Mutating a nanobody against ribosomal silencing factor RsfS

Target, RsfS from Bacillota: MWMSELLQVVVNAVDDKKANQILVLDMHEVNPWIDYFVVCDAQSLRQVHAIADNAVEQAEKAGFYVDHVEGGEESDWLLVDCGSVVVHVFSADARQVYQLERLWADKIVKR

Starting binder, a 113-residue nanobody: DVQLQASGGGSVQAGGSLRLSCVASQNISLFLYMGWYRQVPGSQRERVALILLVPALYAGSVEGRFTISRDNAKNSIYLQMNNLKPEDSAVYYCRARSRNGYWGQGTQVTVSS

Co-folded model of the target and the binder:
Amino acid sequence: MWMSELLQVVVNAVDDKKANQILVLDMHEVNPWIDYFVVCDAQSLRQVHAIADNAVEQAEKAGFYVDHVEGGEESDWLLVDCGSVVVHVFSADARQVYQLERLWADKIVKR
Amino acid sequence: DVQLQASGGGSVQAGGSLRLSCVASQNISLFLYMGWYRQVPGSQRERVALILLVPALYAGSVEGRFTISRDNAKNSIYLQMNNLKPEDSAVYYCRARSRNGYWGQGTQVTVSS
């Protein structure tokens, strides 16, 4: 299945902040520079930012480099680039509009 | 390594338009993302627009006015900036994420009242 330490740290970080519908996409065959997307949502922009911030904090505490965070204060879609794992945190509404995981539905990691 | 060459900045009056270009030294079809960022002196660099494989993402302050686009044949991305405001004045930087993150040199945009 999975067992990258970075993936586990990130998934736990978003779950700790009560992210909804956490999905892991296996991106090894899609892009040579990324291993996984983690996709989740939350009900408020405040929670969206809290999830993203915790993903950054926990990845850095575990010794991983966070390359970049994409998205401003008003953004309903945040991207946290942790190198081989990229986290997408949506508002619930934005997730329904973009449906990012449908683009790669065949890459969803089954539990 | 990826080298990025940004261009198209300049001076324009409020309400005007500019188009920024960024040419990459490698095939951009394999990049995870590319984007435009801007910085005013004394502030952190902030994201303006990002293009993943799909879709595009914008800062709220520029949504509806700016459009990012990609031309894989020219290894380029563009930022069409319409209805420019003085608060859009900044140095604009292109960024690309391949194996690593890379930055281009900035291009100055100045919008006068």
């Amino acid at each position: 299945m999975w067992m990258s330490e970075l993936l586990q740290v990130v998934v736990n970080a978003v779950d700790d902040k009560k992210a909804n519908q956490i999905l892991v996409l296996d991106m090894h065959e899609v892009n040579p520079w990324i291993d996984y997307f983690v996709v989740c949502d939350a009900q408020s922009l405040r929670q969206v930012h809290a999830i993203a911030d915790n993903a950054v904090e926990q990845a850095e505490k575990a010794g991983f480099y966070v390359d970049h965070v994409e998205g401003g204060e008003e953004s309903d879609w945040l991207l946290v680039d942790c190198g081989s794992v990229v986290v997408h945190v949506f508002s619930a509404d934005a997730r329904q509009v973009y449906q990012l995981e449908r683009l790669w539905a065949d890459k969803i990691v089954k539990r | 390594d990826v080298q990025l060459q940004a261009s198209g900045g300049g001076s324009v009056q409020a309400g005007g338009s500019l188009r920024l270009s960024c040419v990459a030294s490698q095939n951009i079809s394999l990049f995870l993302y590319m984007g435009w960022y801007r910085q005013v002196p004394g502030s952190q660099r902030e994201r303006v627009a990002l293009i993943l494989l799909v879709p595009a993402l914008y800062a709220g302050s520029v949504e509806g006015r700016f459009t990012i686009s990609r031309d894989n044949a020219k290894n380029s991305i563009y930022l069409q900036m319409n209805n420019l405001k003085p608060e859009d004045s900044a140095v604009y930087y292109c960024r690309a994420r391949s194996r690593n993150g890379y930055w281009g040199q900035g291009t100055q945009v100045t919008v006068s009242s």

The site combines an exposed target strand surface (D67, H68, E70, D81), a loop around target W33, and a hydrophobic patch including target W77, Y98, L103 and W104. Structures and binding changes alike come from a computational model, and none is measured. Nanobody numbering is sequential along the chain. Each candidate mutates the baseline, the best binder so far, and replaces it only if predicted to bind better.

The first candidate is L50->R + L53->F + R97->H. In CDR2, L50 rests on target E70 and L53 on target W104. In CDR3, R97 forms a salt bridge with target D81 and a hydrogen bond to the target G83 backbone. Introduced into the baseline, the mutations produce a predicted loss in binding. No reliable pose emerges. Losing the salt bridge is a plausible cause, but is not isolated.

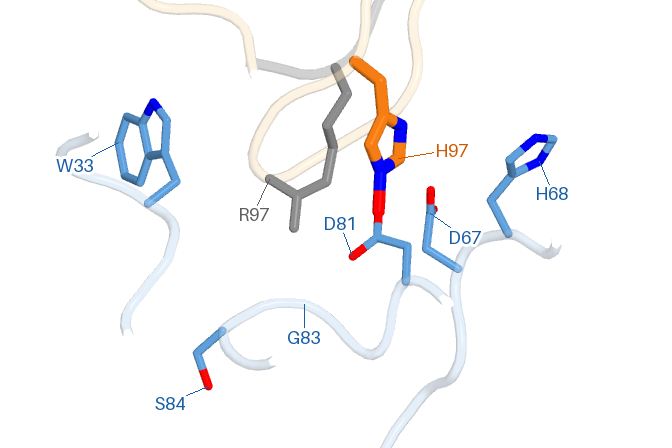
R97->H near target D81 and G83, with the old side chain gray, the new one orange and target residues blue. Throughout, dashed lines are the polar contacts of just the one model drawn; some don't hold up in repeat predictions, and the text doesn't count them.

R99->G removes a CDR3 side chain that lies against target W33. This variant is expected to bind worse. Its placement is uncertain, but glycine cannot cover a tryptophan ring as arginine can, and it may loosen the loop.

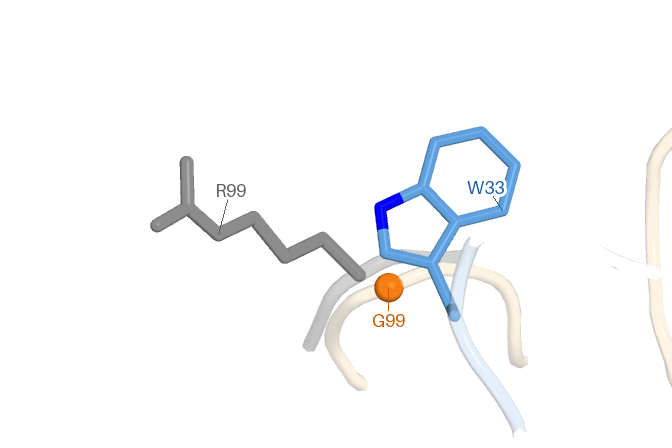
R99->G beside target W33.

F31->L + A56->G + R99->H changes residues that graze target N31, graze target Y98 and rest on target W33, respectively. Computed binding is worse than the baseline's. With no dependable pose, the mutations cannot be separated, though the arginine is again a suspect.

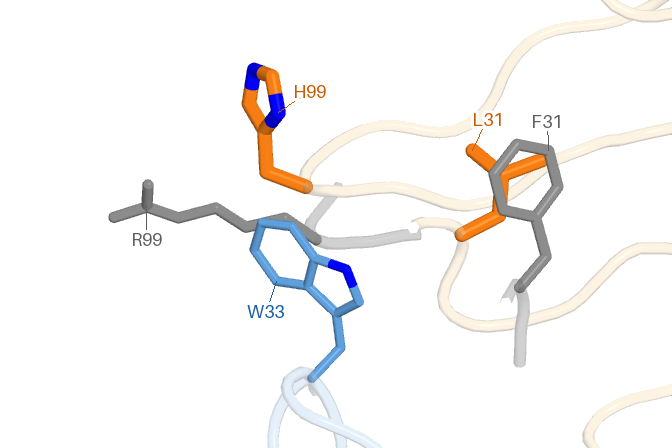
R99->H and F31->L with target W33.

Y33->D replaces a CDR1 tyrosine that leans on target D81 and hydrogen-bonds to it. The takeaway is that predicted binding deteriorates. The complex is poorly defined, but a carboxylate would likely be repelled by the acidic target strands.

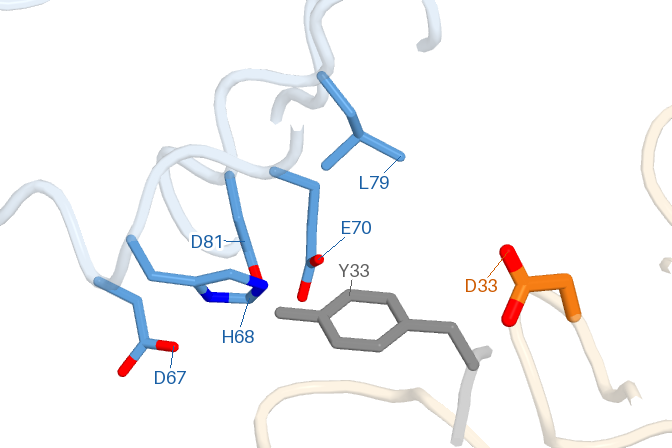
Y33->D near target D67, E70 and D81.

In F31->S + L50->Y + R97->S, the outgoing residues brush target N31, contact target E70, and hold target D81 and G83, respectively. Affinity is estimated to be lower than the baseline's. No clear pose results. Serine cannot replace the salt bridge, although the other mutations may contribute.

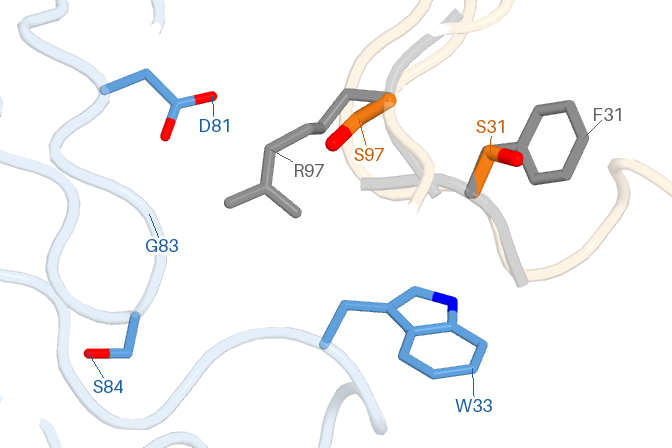
R97->S and F31->S, laid onto the earlier pose, with target W33, D81 and G83.

Next is L32->Y + A56->G + S98->Y. Binder L32, in CDR1, sits against target I34 and F37, binder A56 skims target Y98, and binder S98 meets target W33. Together the mutations produce a loss in modelled binding. The new contacts are unresolved; two added aromatic rings might crowd the target loop.

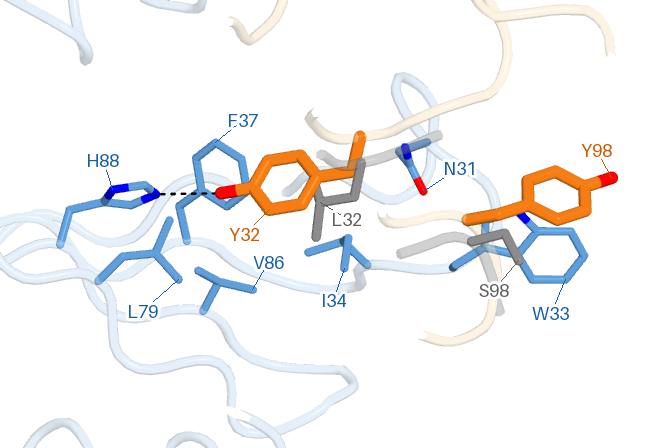
L32->Y and S98->Y with target W33, I34 and F37.

L32->W + V54->M + S98->A alters the contacts with target I34, F37 and W33, plus that of binder V54 with target L103. This variant is predicted to bind about the same and is not kept. Binder W32 additionally reaches target L79 and V86, and binder M54 meets target W77, L79, H88 and L100. Binder Y33 switches its hydrogen bonding from target D81 to H68 and E70, while binder R47 loses its salt bridge to target E70. Extra packing may be offset by the rearranged polar contacts.

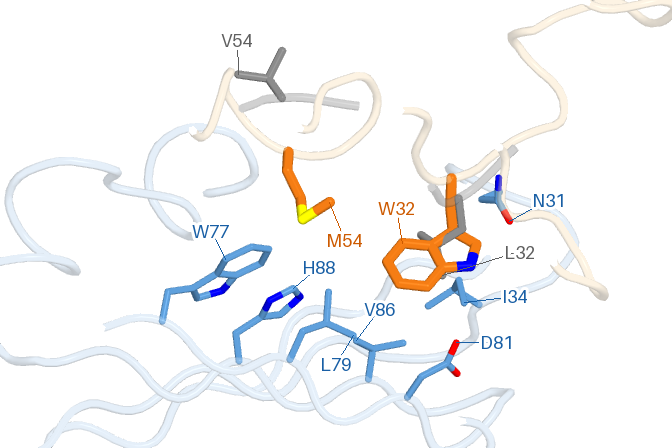
L32->W and V54->M among target I34, W77, L79, V86 and H88.

Y33->R puts a positive charge where tyrosine hydrogen-bonds to target D81. Predicted binding is worse than the baseline's, and no trustworthy pose appears. Since both charges fare poorly, the position may need a ring more than a charge.

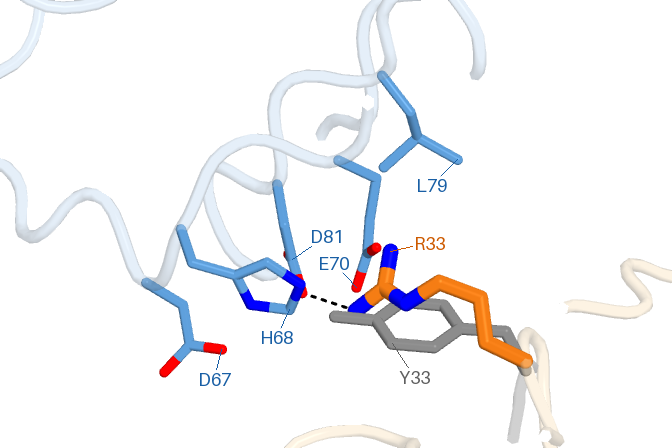
Y33->R near target H68, E70 and D81.

L52->I moves the branch point of a CDR2 side chain resting on target W77 and L79. The upshot is that computed binding deteriorates. The binder cannot be placed reliably, so contacts offer no explanation. With hydrophobicity nearly unchanged, shape probably matters.

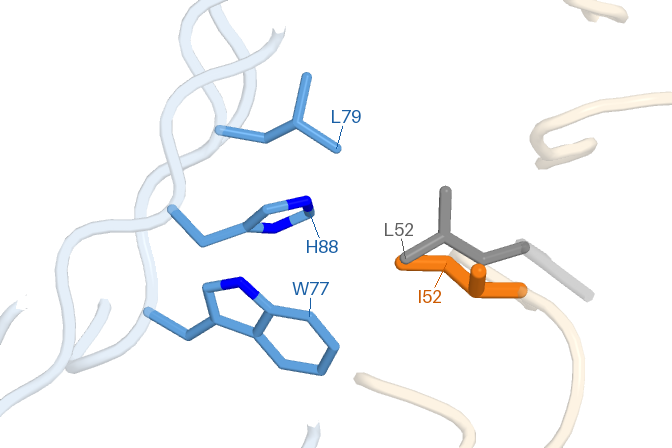
L52->I with target W77, L79 and H88.

Y33->H substitutes a smaller ring for the tyrosine bonded to target D81. Estimated affinity is close to that of the baseline, which stays. Binder H33 only grazes target E70, while the binder L53 backbone gains a hydrogen bond to target W104. A largely neutral ring may matter more here than the bond to target D81.

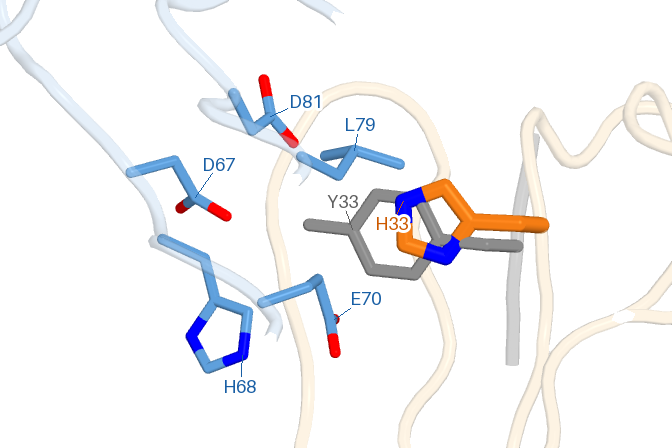
Y33->H near target H68, E70 and D81.

F31->P + R95->L + R97->K changes a light contact with target N31 and two CDR3 salt bridges, binder R95 to target D67 and binder R97 to target D81. In the baseline, these mutations produce a predicted loss in binding. The pose is indeterminate. Leucine drops a charge, lysine offers fewer hydrogen bonds and proline constrains CDR1, so any could be responsible.

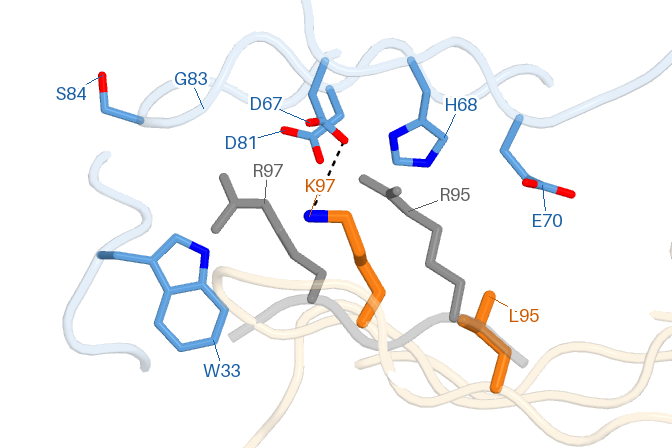
R97->K and R95->L with target D67, H68, D81 and G83.

L30->D changes a CDR1 residue whose backbone hydrogen-bonds to target N31. This variant is predicted to bind better and becomes the baseline. Binder D30 keeps that bond and adds no contact, so the contacts do not explain the gain. Aspartate may simply suit a partly exposed position better than leucine.

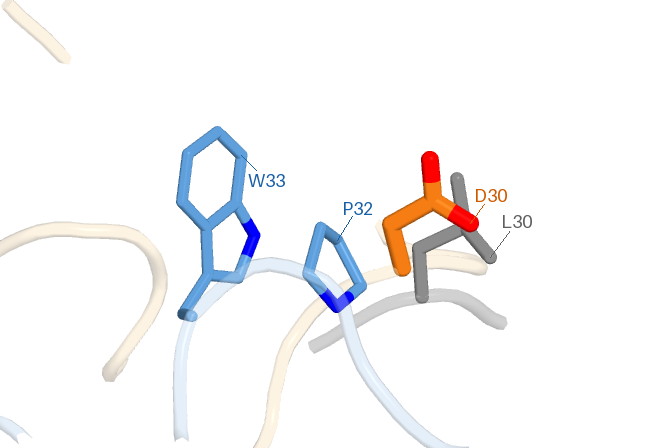
L30->D beside target P32 and W33.

In D30->P + L52->F + R99->Y, the old residues bond through the backbone to target N31, lightly touch target H88 in this baseline, and lie on target W33, respectively. Modelled binding is far worse than the baseline's, with no settled pose. Proline lacks a backbone NH and could disturb CDR1, but the other two positions have also proved sensitive.

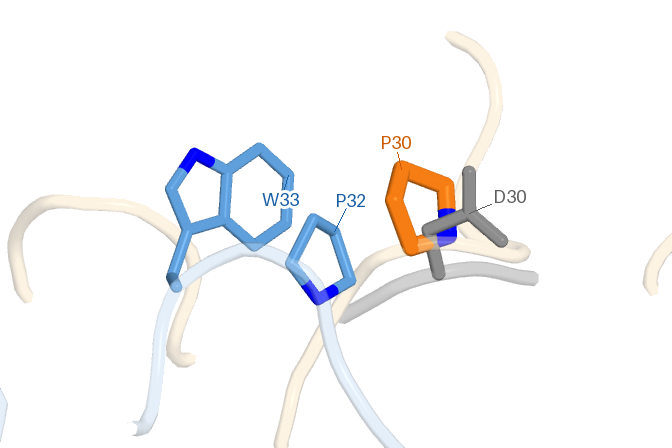
D30->P beside target P32 and W33.

L57->P replaces a CDR2 leucine lying against target W77. On balance, predicted binding holds steady, and the baseline keeps leucine. The pose shifts: binder P57 just reaches target L103, binder L52 meets target L100, and binder V54 and P55 find target N31 and V30. These contacts may compensate for the lost packing.

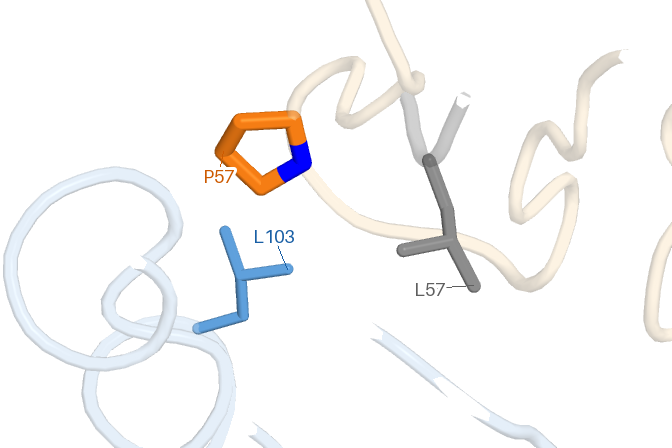
L57->P near target L103, with the old binder laid onto the new pose.

R99->P exchanges the arginine on target W33 for a rigid residue. Affinity is estimated to be far lower than the baseline's. No convincing pose forms. As with glycine, the long side chain is gone, and proline may also distort CDR3.

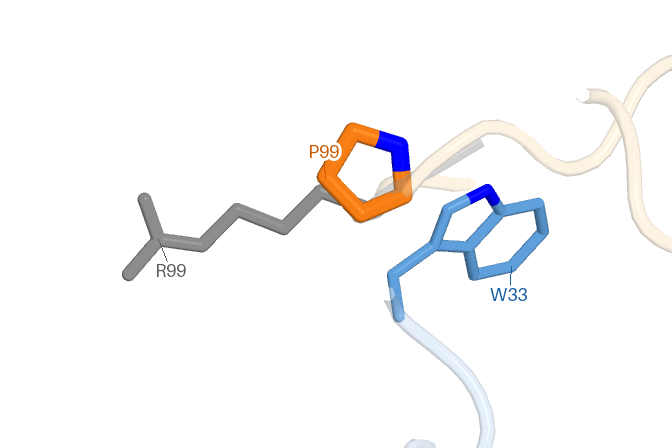
R99->P beside target W33.

Next is V54->E + A56->I + S98->A. Binder V54 now sits among target L100, L103 and W104, binder A56 has no consistent partner, and binder S98 grazes target W33. Introduced into the baseline, the mutations produce a large predicted gain in binding, and all are carried forward. Binder A98 settles against target W33, and binder R97 gains a hydrogen bond to that residue's backbone. Binder E54 only brushes target L103, and binder I56 has no steady contact. A better-seated CDR3 is plausible, but no mutation can be credited alone, and S98->A also appeared in a neutral candidate.

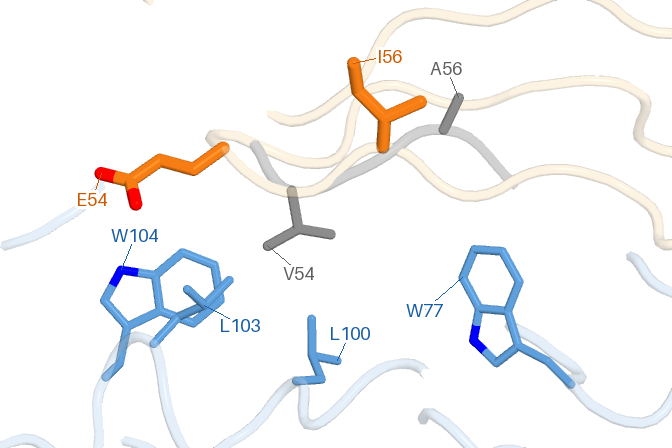
V54->E and A56->I with target W77, L100, L103 and W104.

L57->P is applied to this new baseline, where the leucine contacts target W77 and Y98. Here the variant is expected to bind far worse. Proline retains only the contact with target Y98. The compensating shift seen earlier does not recur, which may be why the same mutation now costs so much.

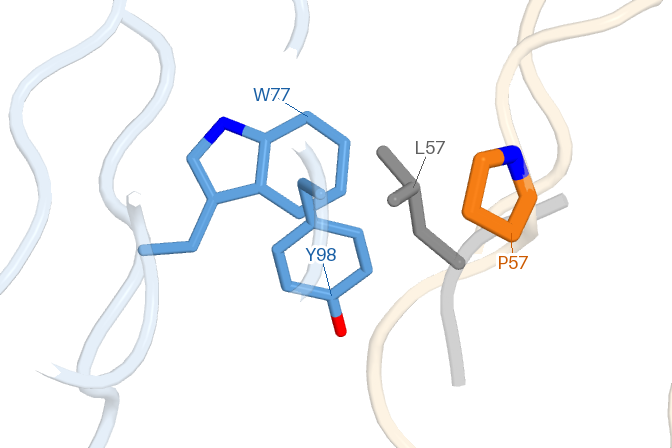
L57->P with target W77 and Y98.

L57->Y places an aromatic ring where leucine meets target W77 and Y98. Computed binding is better than the baseline's, and the mutation is kept. Tyrosine retains both partners, and across the interface binder D30 gains packing and a hydrogen bond with target W33. The broad ring probably suits its aromatic neighbors and may help seat the binder.

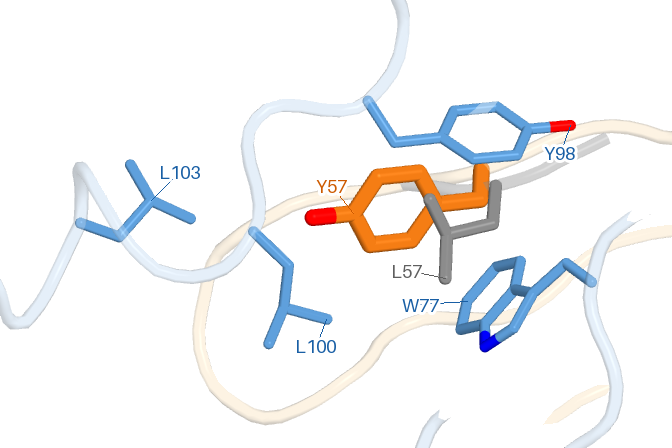
L57->Y among target W77, Y98, L100 and L103.

L32->Q puts a polar amide where leucine nestles against target N31, I34 and F37. The takeaway is that predicted binding deteriorates sharply. Glutamine keeps only target I34, and binder D30 loses its hold on target W33. New packing by binder Y33 and L52 apparently cannot make up for this, suggesting that the spot favors a nonpolar side chain.

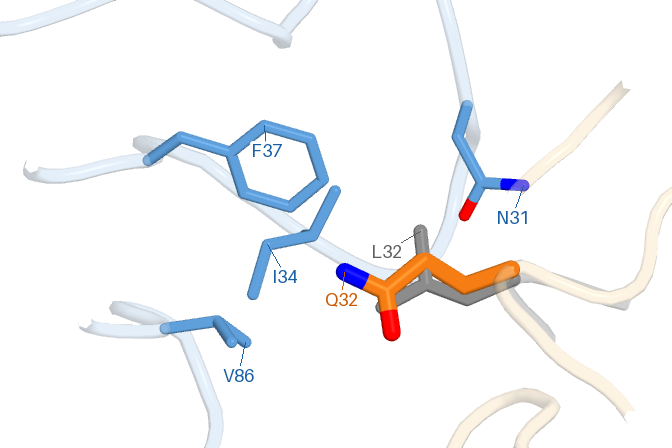
L32->Q with target N31, I34, F37 and V86.

The best design overall is L30->D + V54->E + A56->I + L57->Y + S98->A. Its interface is modelled with confidence, and it is predicted to bind far better than the start.

Final sequence: DVQLQASGGGSVQAGGSLRLSCVASQNISDFLYMGWYRQVPGSQRERVALILLEPIYYAGSVEGRFTISRDNAKNSIYLQMNNLKPEDSAVYYCRARARNGYWGQGTQVTVSS

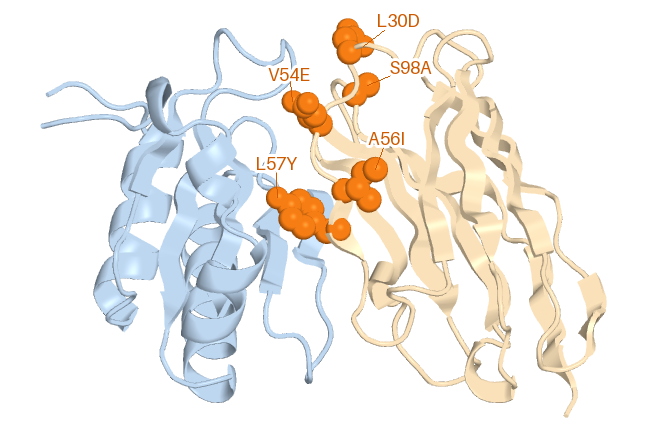
The final complex, with the target pale blue, the binder pale orange and side chains that differ from the start as orange spheres.

The predictions favor a binder that meets the acidic strands with arginines: binder R47, R95 and R97 pair with target E70, D67 and D81, respectively, though none is tested alone. Beside them, binder position 33 favors a ring, tyrosine or histidine, over either charge. The loop around target W33 is best met by binder D30 and R99, with A98 supported only as part of a combination with E54 and I56.

On the hydrophobic surfaces, the predictions favor leucine at binder position 32 against target I34 and F37, leucine at binder position 52 against target F37 and L100, and tyrosine at binder position 57 against target W77 and Y98. In the binder, they argue against glutamine at 32, isoleucine at 52, and glycine or proline at 99. Proline at 57 is also best avoided, since it is tolerated only in an earlier baseline where the pose shifts.